# Fitting a nanobody to a DUF4252 domain

A tyrosine on one of the target's strands sits at the heart of this site, where the nanobody's first binding loop, CDR1, hydrogen-bonds to it. Other strands and nearby helices complete the surface. The target is a DUF4252 domain-containing protein from Prevotellaceae. Every structure and outcome here comes from computation, and none from experiment.

Target sequence: MLTMLPIWGCAQAQQGLNVGALFDGKVVTKAQMRDAEVVEVKVKGRALSKYNLDFYRSYGFQATPEQKAKVDEMVERDRQNAVSSETTRKDGGTTVILTMTPDGPVNRFLCYIAKHNGKRTTLNVVYMEGRVRNIGELRRLIK

Starting nanobody: QVQLVESGGGLVQPGRSLRLSCAASGYNISFQIMAWYRQAPGKQRELVASILSPDSTDYADSVKGRFTISRDNGKNTVYLQMNSLKPEDTAVYYCNVFGSDYWGQGTQVTVSS

Predicted complex (target, then binder):
């Protein structure tokens, strides 16, 4: 018998995205942040207007295999709810771009990069909202 | 450890060009907004240019048309091409992950006759 967790509306920093738990510190604890070399960015408003964005948030870190497994699961759950997805594998790394359901005129994208770095994997999770129209614009950031 | 290392600064005459590089290590700059700032003596650090993608860049009014920011994500590096340099461009130039406290140590650019 499985007890359902009430997740509607509770973890909504990123509008119901499963990767919201990463941004909320549920994968890398505060005690782990230095060893994981966490870099967080959160930008909104006029600082982004030249990029056709309203909101930009990123979380980068050096993940243990256990932490990577948690993030992979979160990304896979978000992929299952995405309008479309694109995965590229090269040079020992994986890039996932998810197009999420728009919020009215606002397009929503989740980008995930995993690249091996010895015993750890460098992970970057980036969430963007705004008027960026398509994956082609984002694809140039991959190479 | 996240490091940003700027290079390419120097002493040049007005009207000449320089190309700055910012090599990142311990941090993957793909999909990140990256920025160049500068700080002249006695002044606050100011944003010079920033880049999300080749089609999504921003420039200070004082450098538009003269400076070009670009990136090579395969080399994990950001560039600032500075053409038609003026004495007013004299400053220490810093690379930054936009919206963060991660900064390089800077590279000096001096434009003087």
């Amino acid at each position: 018998m499985l007890t359902m967790l009430p997740i509607w509306g509770c973890a909504q920093a990123q509008q119901g995205l499963n990767v919201g738990a990463l941004f909320d510190g549920k994968v890398v604890t505060k005690a782990q942040m230095r060893d994981a070399e966490v870099v967080e960015v959160k930008v909104k408003g006029r600082a982004l207007s030249k990029y056709n964005l309203d909101f930009y948030r990123s979380y980068g870190f050096q993940a243990t295999p256990e932490q990577k497994a948690k993030v992979d699961e979160m990304v896979e759950r978000d992929r299952q709810n995405a309008v479309s997805s694109e995965t590229t594998r090269k040079d020992g790394g994986t890039t996932v771009i998810l197009t999420m359901t728009p919020d009215g005129p606002v397009n929503r994208f989740l980008c995930y990069i995993a690249k091996h770095n010895g015993k750890r994997t460098t992970l970057n999770v980036v969430y963007m909202e705004g008027r960026v129209r398509n994956i082609g614009e984002l694809r140039r950031l991959i190479k | 450890q996240v490091q940003l290392v700027e290079s390419g600064g120097g002493l040049v005459q007005p009207g000449r060009s320089l190309r700055l590089s910012c090599a990142a290590s311990g941090y993957n700059i793909s999909f990140q907004i990256m920025a160049w700032y500068r700080q002249a003596p006695g002044k606050q650090r100011e944003l010079v240019a920033s880049i999300l993608s080749p089609d999504s860049t921003d420039y200070a009014d004082s450098v538009k048309g003269r400076f070009t920011i670009s990136r090579d994500n395969g080399k994990n590096t950001v560039y600032l091409q500075m053409n038609s340099l003026k004495p007013e461009d004299t400053a220490v130039y810093y690379c930054n992950v936009f919206g963060s406290d991660y900064w390089g140590q800077g590279t000096q650019v001096t434009v003087s006759s």

Nanobody positions are numbered straight along the chain, without an antibody numbering scheme. Each round makes one swap in the current lead, the best design so far, and is judged against it.

## Round 1: What does Q32->Y do in CDR1?

The swap is predicted to weaken binding. The binder's Q32 hydrogen-bonds to the target's Y56 and S58, both on a strand. Tyrosine gives up those bonds, lies against target S58, N124 and V126, and bonds to N124 instead. The ring may be too bulky for this spot, and the starting design remains the current lead.

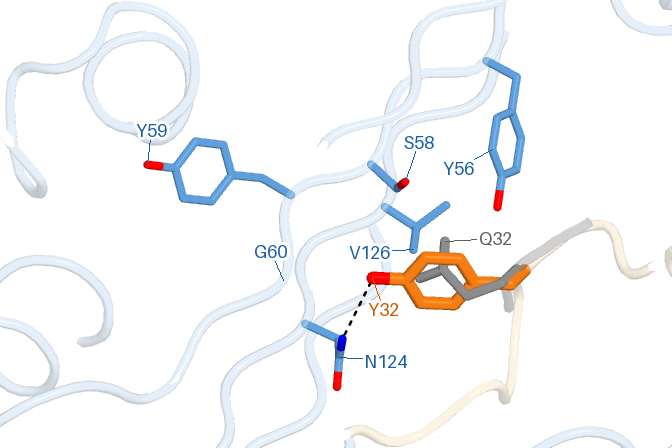
Q32->Y near target Y56, S58, N124 and V126, with the old side chain gray, the new one orange and target residues blue. Throughout, dashed lines are the polar contacts of just the one model drawn; the discussion ignores those that don't recur across predictions.

## Round 2: How does F31->R fare next door?

It is predicted to impair binding severely and is dropped. The binder's F31 nestles among target T95, I97, C111, I113 and V126 on the strands and L138, L141 and I142 on a helix, while its backbone bonds to target Y56. With arginine, no reliable bound structure emerges, probably because this greasy pocket cannot compensate a buried charge.

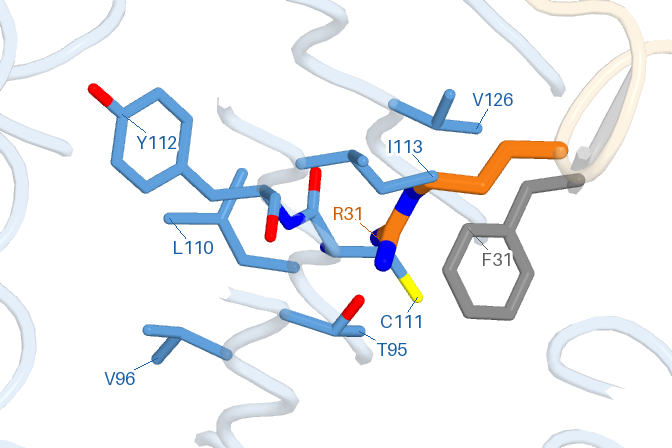
F31->R, laid onto the earlier design's pose, with target T95, C111, I113 and V126.

## Round 3: What happens with Q32->K?

Lysine is predicted to diminish binding, so glutamine stays. Like tyrosine, it trades the bonds to target Y56 and S58 for one to N124, resting on S58, N124 and V126. The binder's F31 also loses its backbone bond to target Y56 and its contact with V126, and binder S56 lets go of target E137. A longer side chain here seems to unsettle the neighboring pocket.

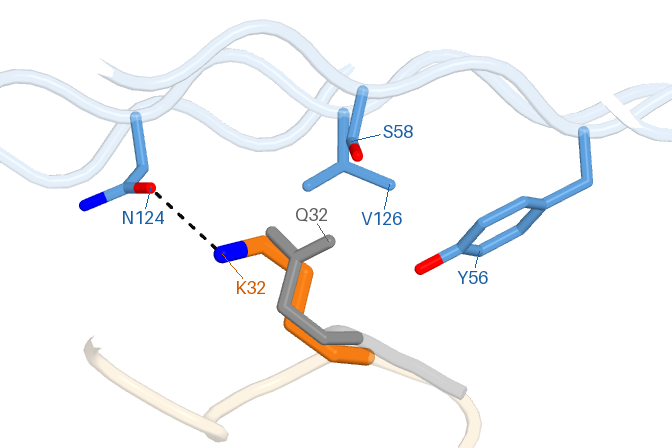
Q32->K beside target Y56, S58, N124 and V126.

## Round 4: And what about Q32->D?

Predicted binding is essentially unchanged, and the swap is not kept. The short aspartate only grazes target V41, Y56 and S58. Elsewhere, binder V2 meets target V39, binder Y27 bonds to target S58, and the backbone of binder N28 bonds to target N124. Glutamine's bonds thus look replaceable, so crowding may better explain the tyrosine and lysine results.

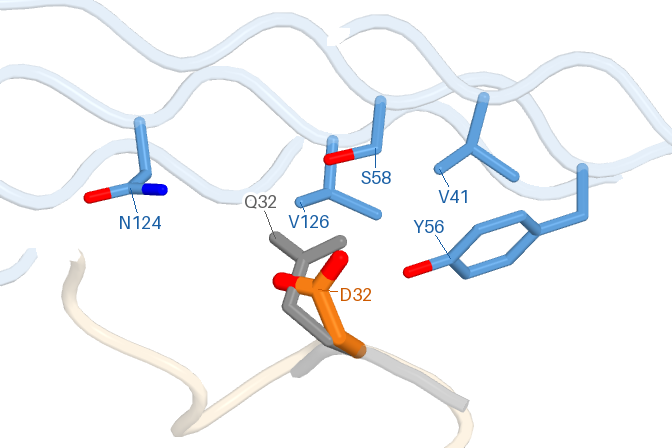
Q32->D with target V41, Y56 and S58.

## Round 5: How does the site respond to F31->H?

Histidine is predicted to weaken binding sharply, and phenylalanine stays. The backbone bond to target Y56 survives, but of the pocket lining, the ring holds only I113 and I142. Binder I33 also slips off target Y51, and binder S56 loses its bond to target E137. A smaller, more polar ring apparently cannot fill this hydrophobic space.

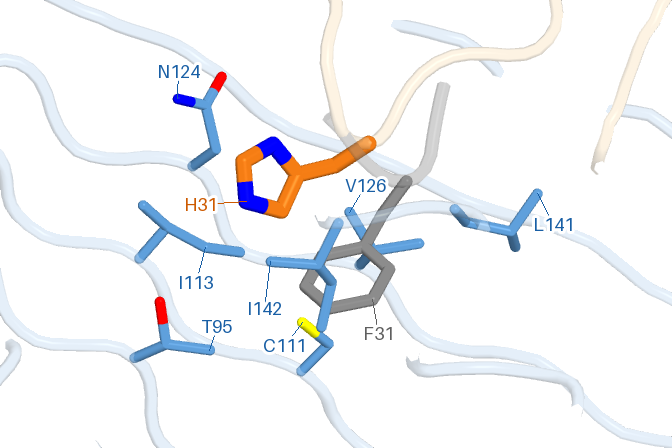
F31->H among target T95, C111, I113, V126 and I142.

## Round 6: What comes of G26->Y at the start of CDR1?

This swap is predicted to boost binding and gives a new current lead. Binder G26 offers only a backbone bond to target Q62. Tyrosine keeps it and lays its ring on target N117, a strand residue that glycine cannot reach. Binder N28 gains bonds to target T122 and N124, and the V2 backbone bonds to target E37. The added surface may help seat the whole loop.

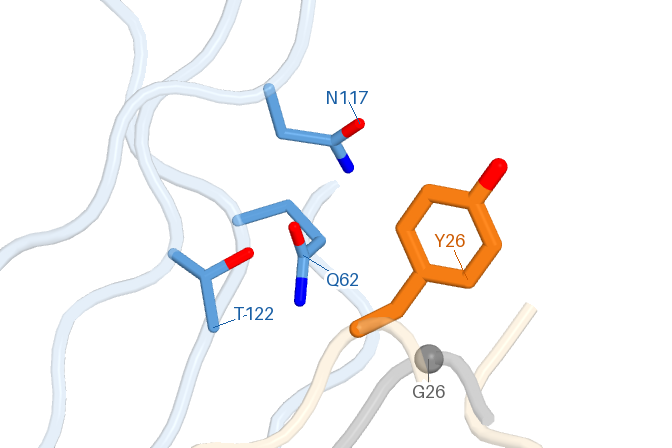
G26->Y near target Q62, N117 and T122.

## Round 7: Does S56->N matter in CDR2?

The prediction shows no real change in binding, so the current lead stands. Serine and asparagine both rest on the target's loop residue Y51. Asparagine adds a hydrogen bond to target N52, and binder S30 gains one to the backbone of target L141. Such bonds may earn little if they merely replace bonds to water.

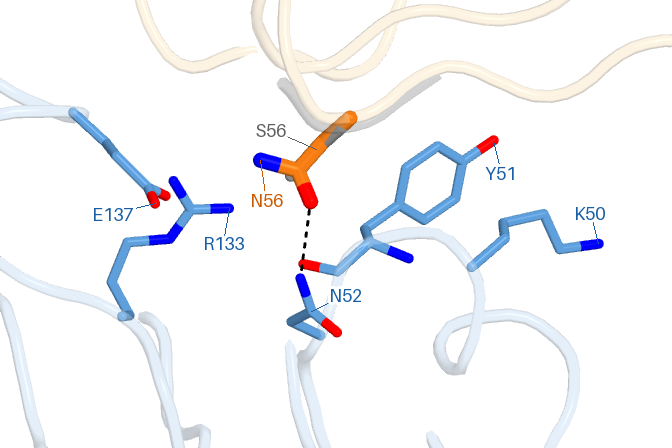
S56->N with target K50, Y51, N52 and E137.

## Round 8: What does G99->N do in CDR3?

It leaves predicted binding about level and is set aside. Binder G99 only brushes target V41, whereas asparagine bonds to the backbone of target K42 and leans on V43. However, binder F98 loses its own contact with V43, so gain and loss may cancel.

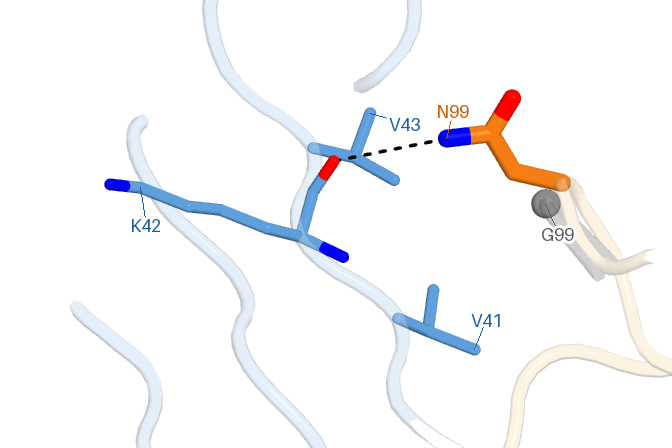
G99->N alongside target V41, K42 and V43.

## Round 9: Where does D55->Y leave the design?

Predicted binding stays much the same, and aspartate is retained. This CDR2 residue forms a salt bridge with R140 on a target helix. Tyrosine instead lies against target E137 and R140 and hydrogen-bonds to the arginine, while binder S30 bonds to the target's L141 backbone. Ring packing plus a neutral bond appears to be a fair exchange for the charge pair.

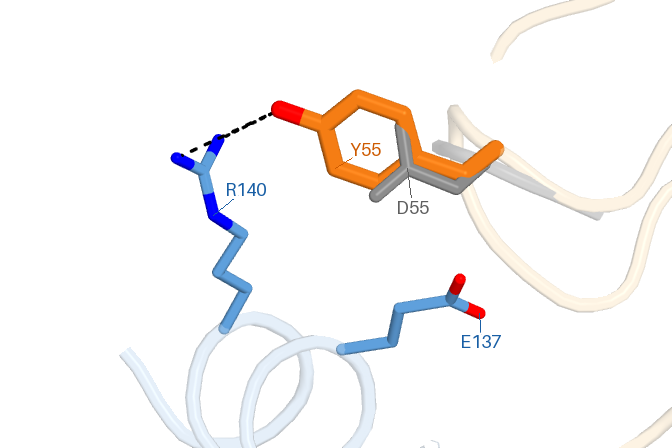
D55->Y against target E137 and R140.

## Round 10: What is the effect of S50->L in CDR2?

Leucine is predicted to impair binding and is discarded. The binder's S50 hydrogen-bonds to target Y51, and leucine can only press against it. Binder I33 loses its contact with that tyrosine, although framework N73 gains one with target L141. A small polar group likely suits this spot because it offers a bond and leaves room for I33.

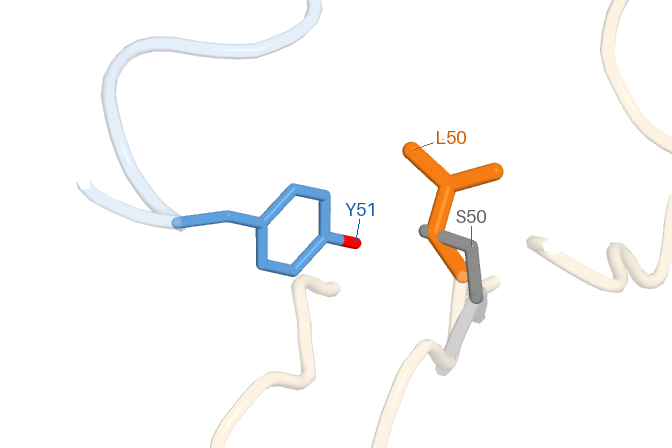
S50->L next to target Y51.

## Round 11: How does F31->D turn out?

Aspartate is predicted to diminish binding drastically, so F31 remains. In the current lead, the ring sits among target T95, I97, C111, I113, V126 and L141. The variant yields no trustworthy pose to inspect. Taken with arginine and histidine, this suggests that the pocket needs nonpolar bulk and accepts neither sign of charge.

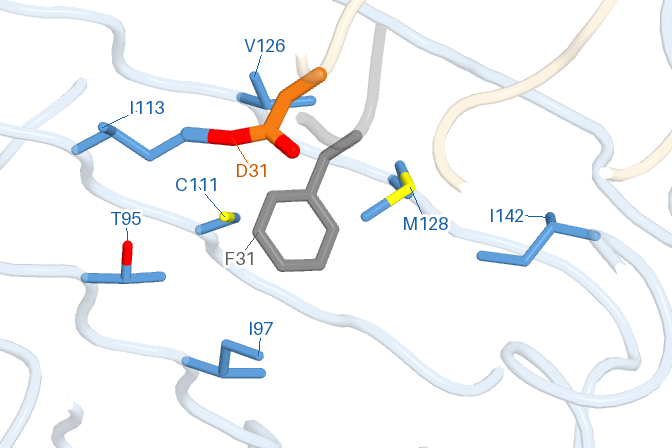
F31->D with target T95, I97, C111, I113 and V126.

## Round 12: What follows from Q32->R?

The swap is predicted to weaken binding greatly and is not carried forward. Arginine abandons the bonds to target Y56 and S58, leaning on S58 and bonding to N124. Binder N28 meanwhile loses its hold on target I113, T122 and N124. Each larger replacement tried here reaches to N124 and fares worse, which points to limited room.

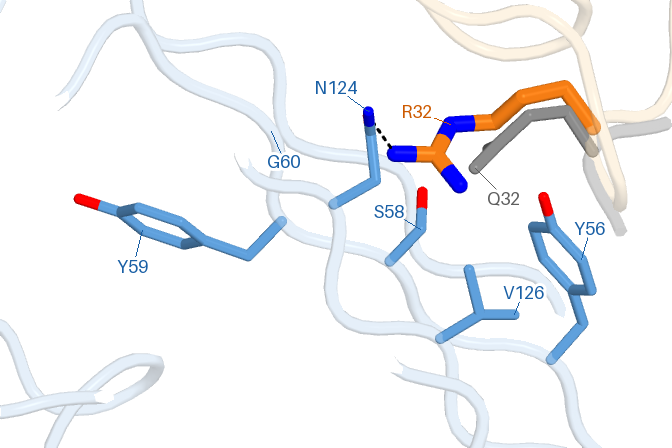
Q32->R near target Y56, S58, N124 and V126.

## Round 13: What does Y102->S change in CDR3?

Serine is predicted to impair binding, leaving the current lead in place. Binder Y102 covers V39 on a target strand, while serine makes no lasting contact. The backbone bonds from binder Q1 and V2 to target E37, and from binder Y26 to target Q62, also vanish, though binder F98 picks up target A47. Covering V39 may steady this whole edge of the interface.

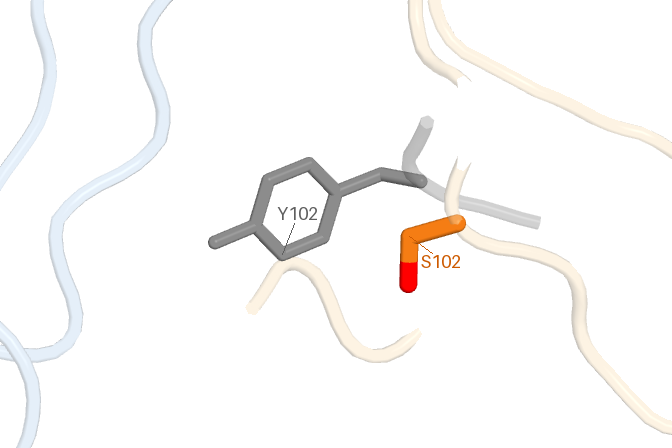
Y102->S, with the old binder laid onto the new pose and no target residue near enough to draw.

## Round 14: How does L52->F play out in CDR2?

Phenylalanine is predicted to strengthen binding, and this design becomes the current lead. Binder L52 rests only on target Y51, but the ring also reaches M128, L138 and L141, plausibly filling hydrophobic space between strand and helix. Binder S53 gives up target L141, while binder S30 and N73 gain contacts with it. The backbones of binder G74 and target K143 also form a bond.

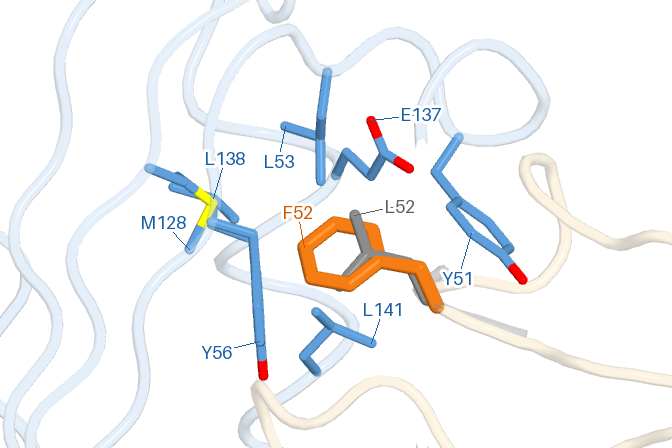
L52->F among target Y51, M128, L138 and L141.

## Round 15: Does N28->T make a difference in CDR1?

Binding is predicted to hold roughly steady, and asparagine stays. Binder N28 touches target I113, K115 and N124 and hydrogen-bonds to T122 and N124. Threonine keeps only the I113 contact and the bond from its own backbone to N124. The side-chain bonds of asparagine therefore seem to contribute little.

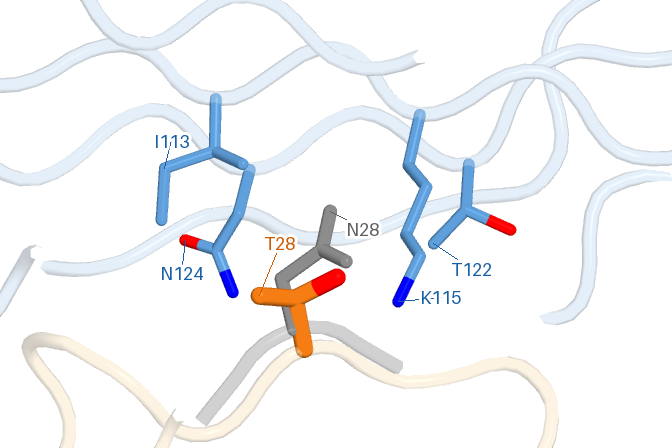
N28->T with target I113, K115, T122 and N124.

## Round 16: What results from G99->V?

Valine is predicted to diminish binding and is left behind. Binder G99 skims target E40, V41 and V43, and valine settles against V43. That contact does not explain the loss. Since asparagine is tolerated here, valine's branching close to the backbone may strain CDR3.

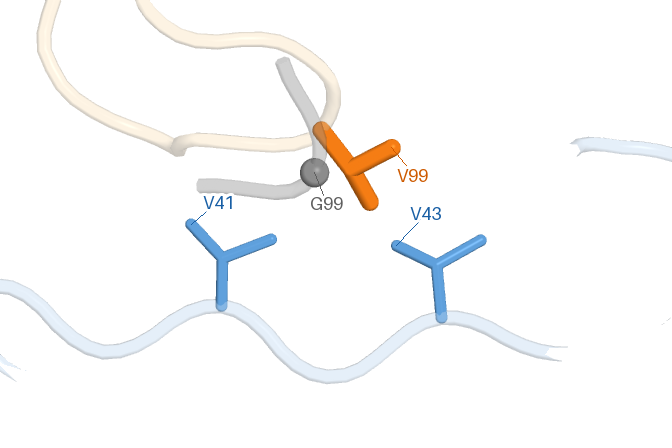
G99->V beside target V41 and V43.

## Round 17: What does Y102->M bring?

Methionine is predicted to improve binding and is carried forward. Like tyrosine, it covers target V39. Binder V2 gains contact with target Q62, while binder Q1 and N28 lose their bonds to target E37 and T122, respectively. These shifts do not clearly account for the gain, though a flexible nonpolar chain may fit the valine more comfortably.

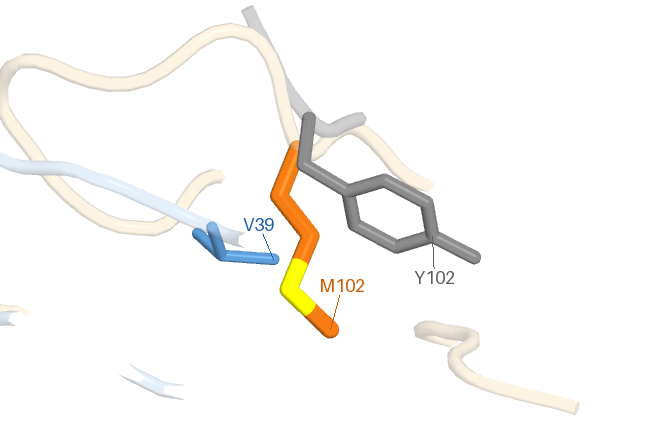
Y102->M against target V39.

## The resulting design

The best design overall carries G26->Y + L52->F + Y102->M. It is predicted to bind far more strongly than the starting nanobody, with a confidently modelled interface.

Final nanobody: QVQLVESGGGLVQPGRSLRLSCAASYYNISFQIMAWYRQAPGKQRELVASIFSPDSTDYADSVKGRFTISRDNGKNTVYLQMNSLKPEDTAVYYCNVFGSDMWGQGTQVTVSS

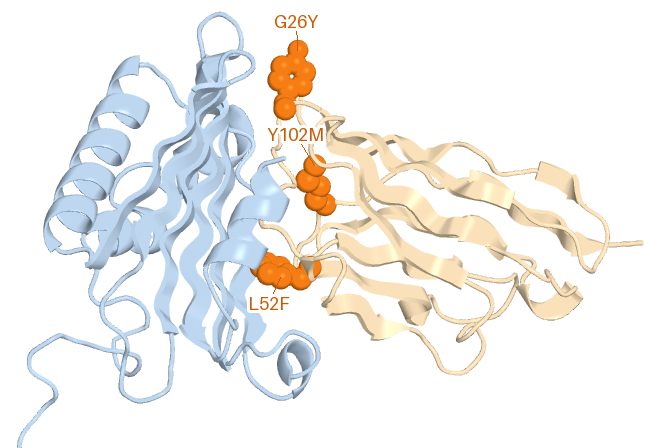
The final complex, with the target pale blue, the binder pale orange and the side chains changed from the start as orange spheres.

## What this target wants from a binder

The predictions favor a hydrophobic core. Binder F31 fills the pocket around target I97, C111, I113 and V126, and F52 spans target Y51, M128, L138 and L141. At the edges, they favor tyrosine at binder position 26, lying on target N117, and a sizeable nonpolar chain at 102, where methionine does best over target V39.

Nearby, the models prefer compact polar residues: glutamine or aspartate at binder position 32, and serine at 50 for its bond to target Y51. Binder positions 28, 55 and 56 each tolerate the alternative tried, and extra hydrogen bonds alone bring no clear predicted benefit.

The predictions argue most strongly against charged or polar residues at binder position 31 and arginine at 32. They also disfavor lysine or tyrosine at 32, leucine at 50, valine at 99 and a side chain at 102 too short to reach target V39.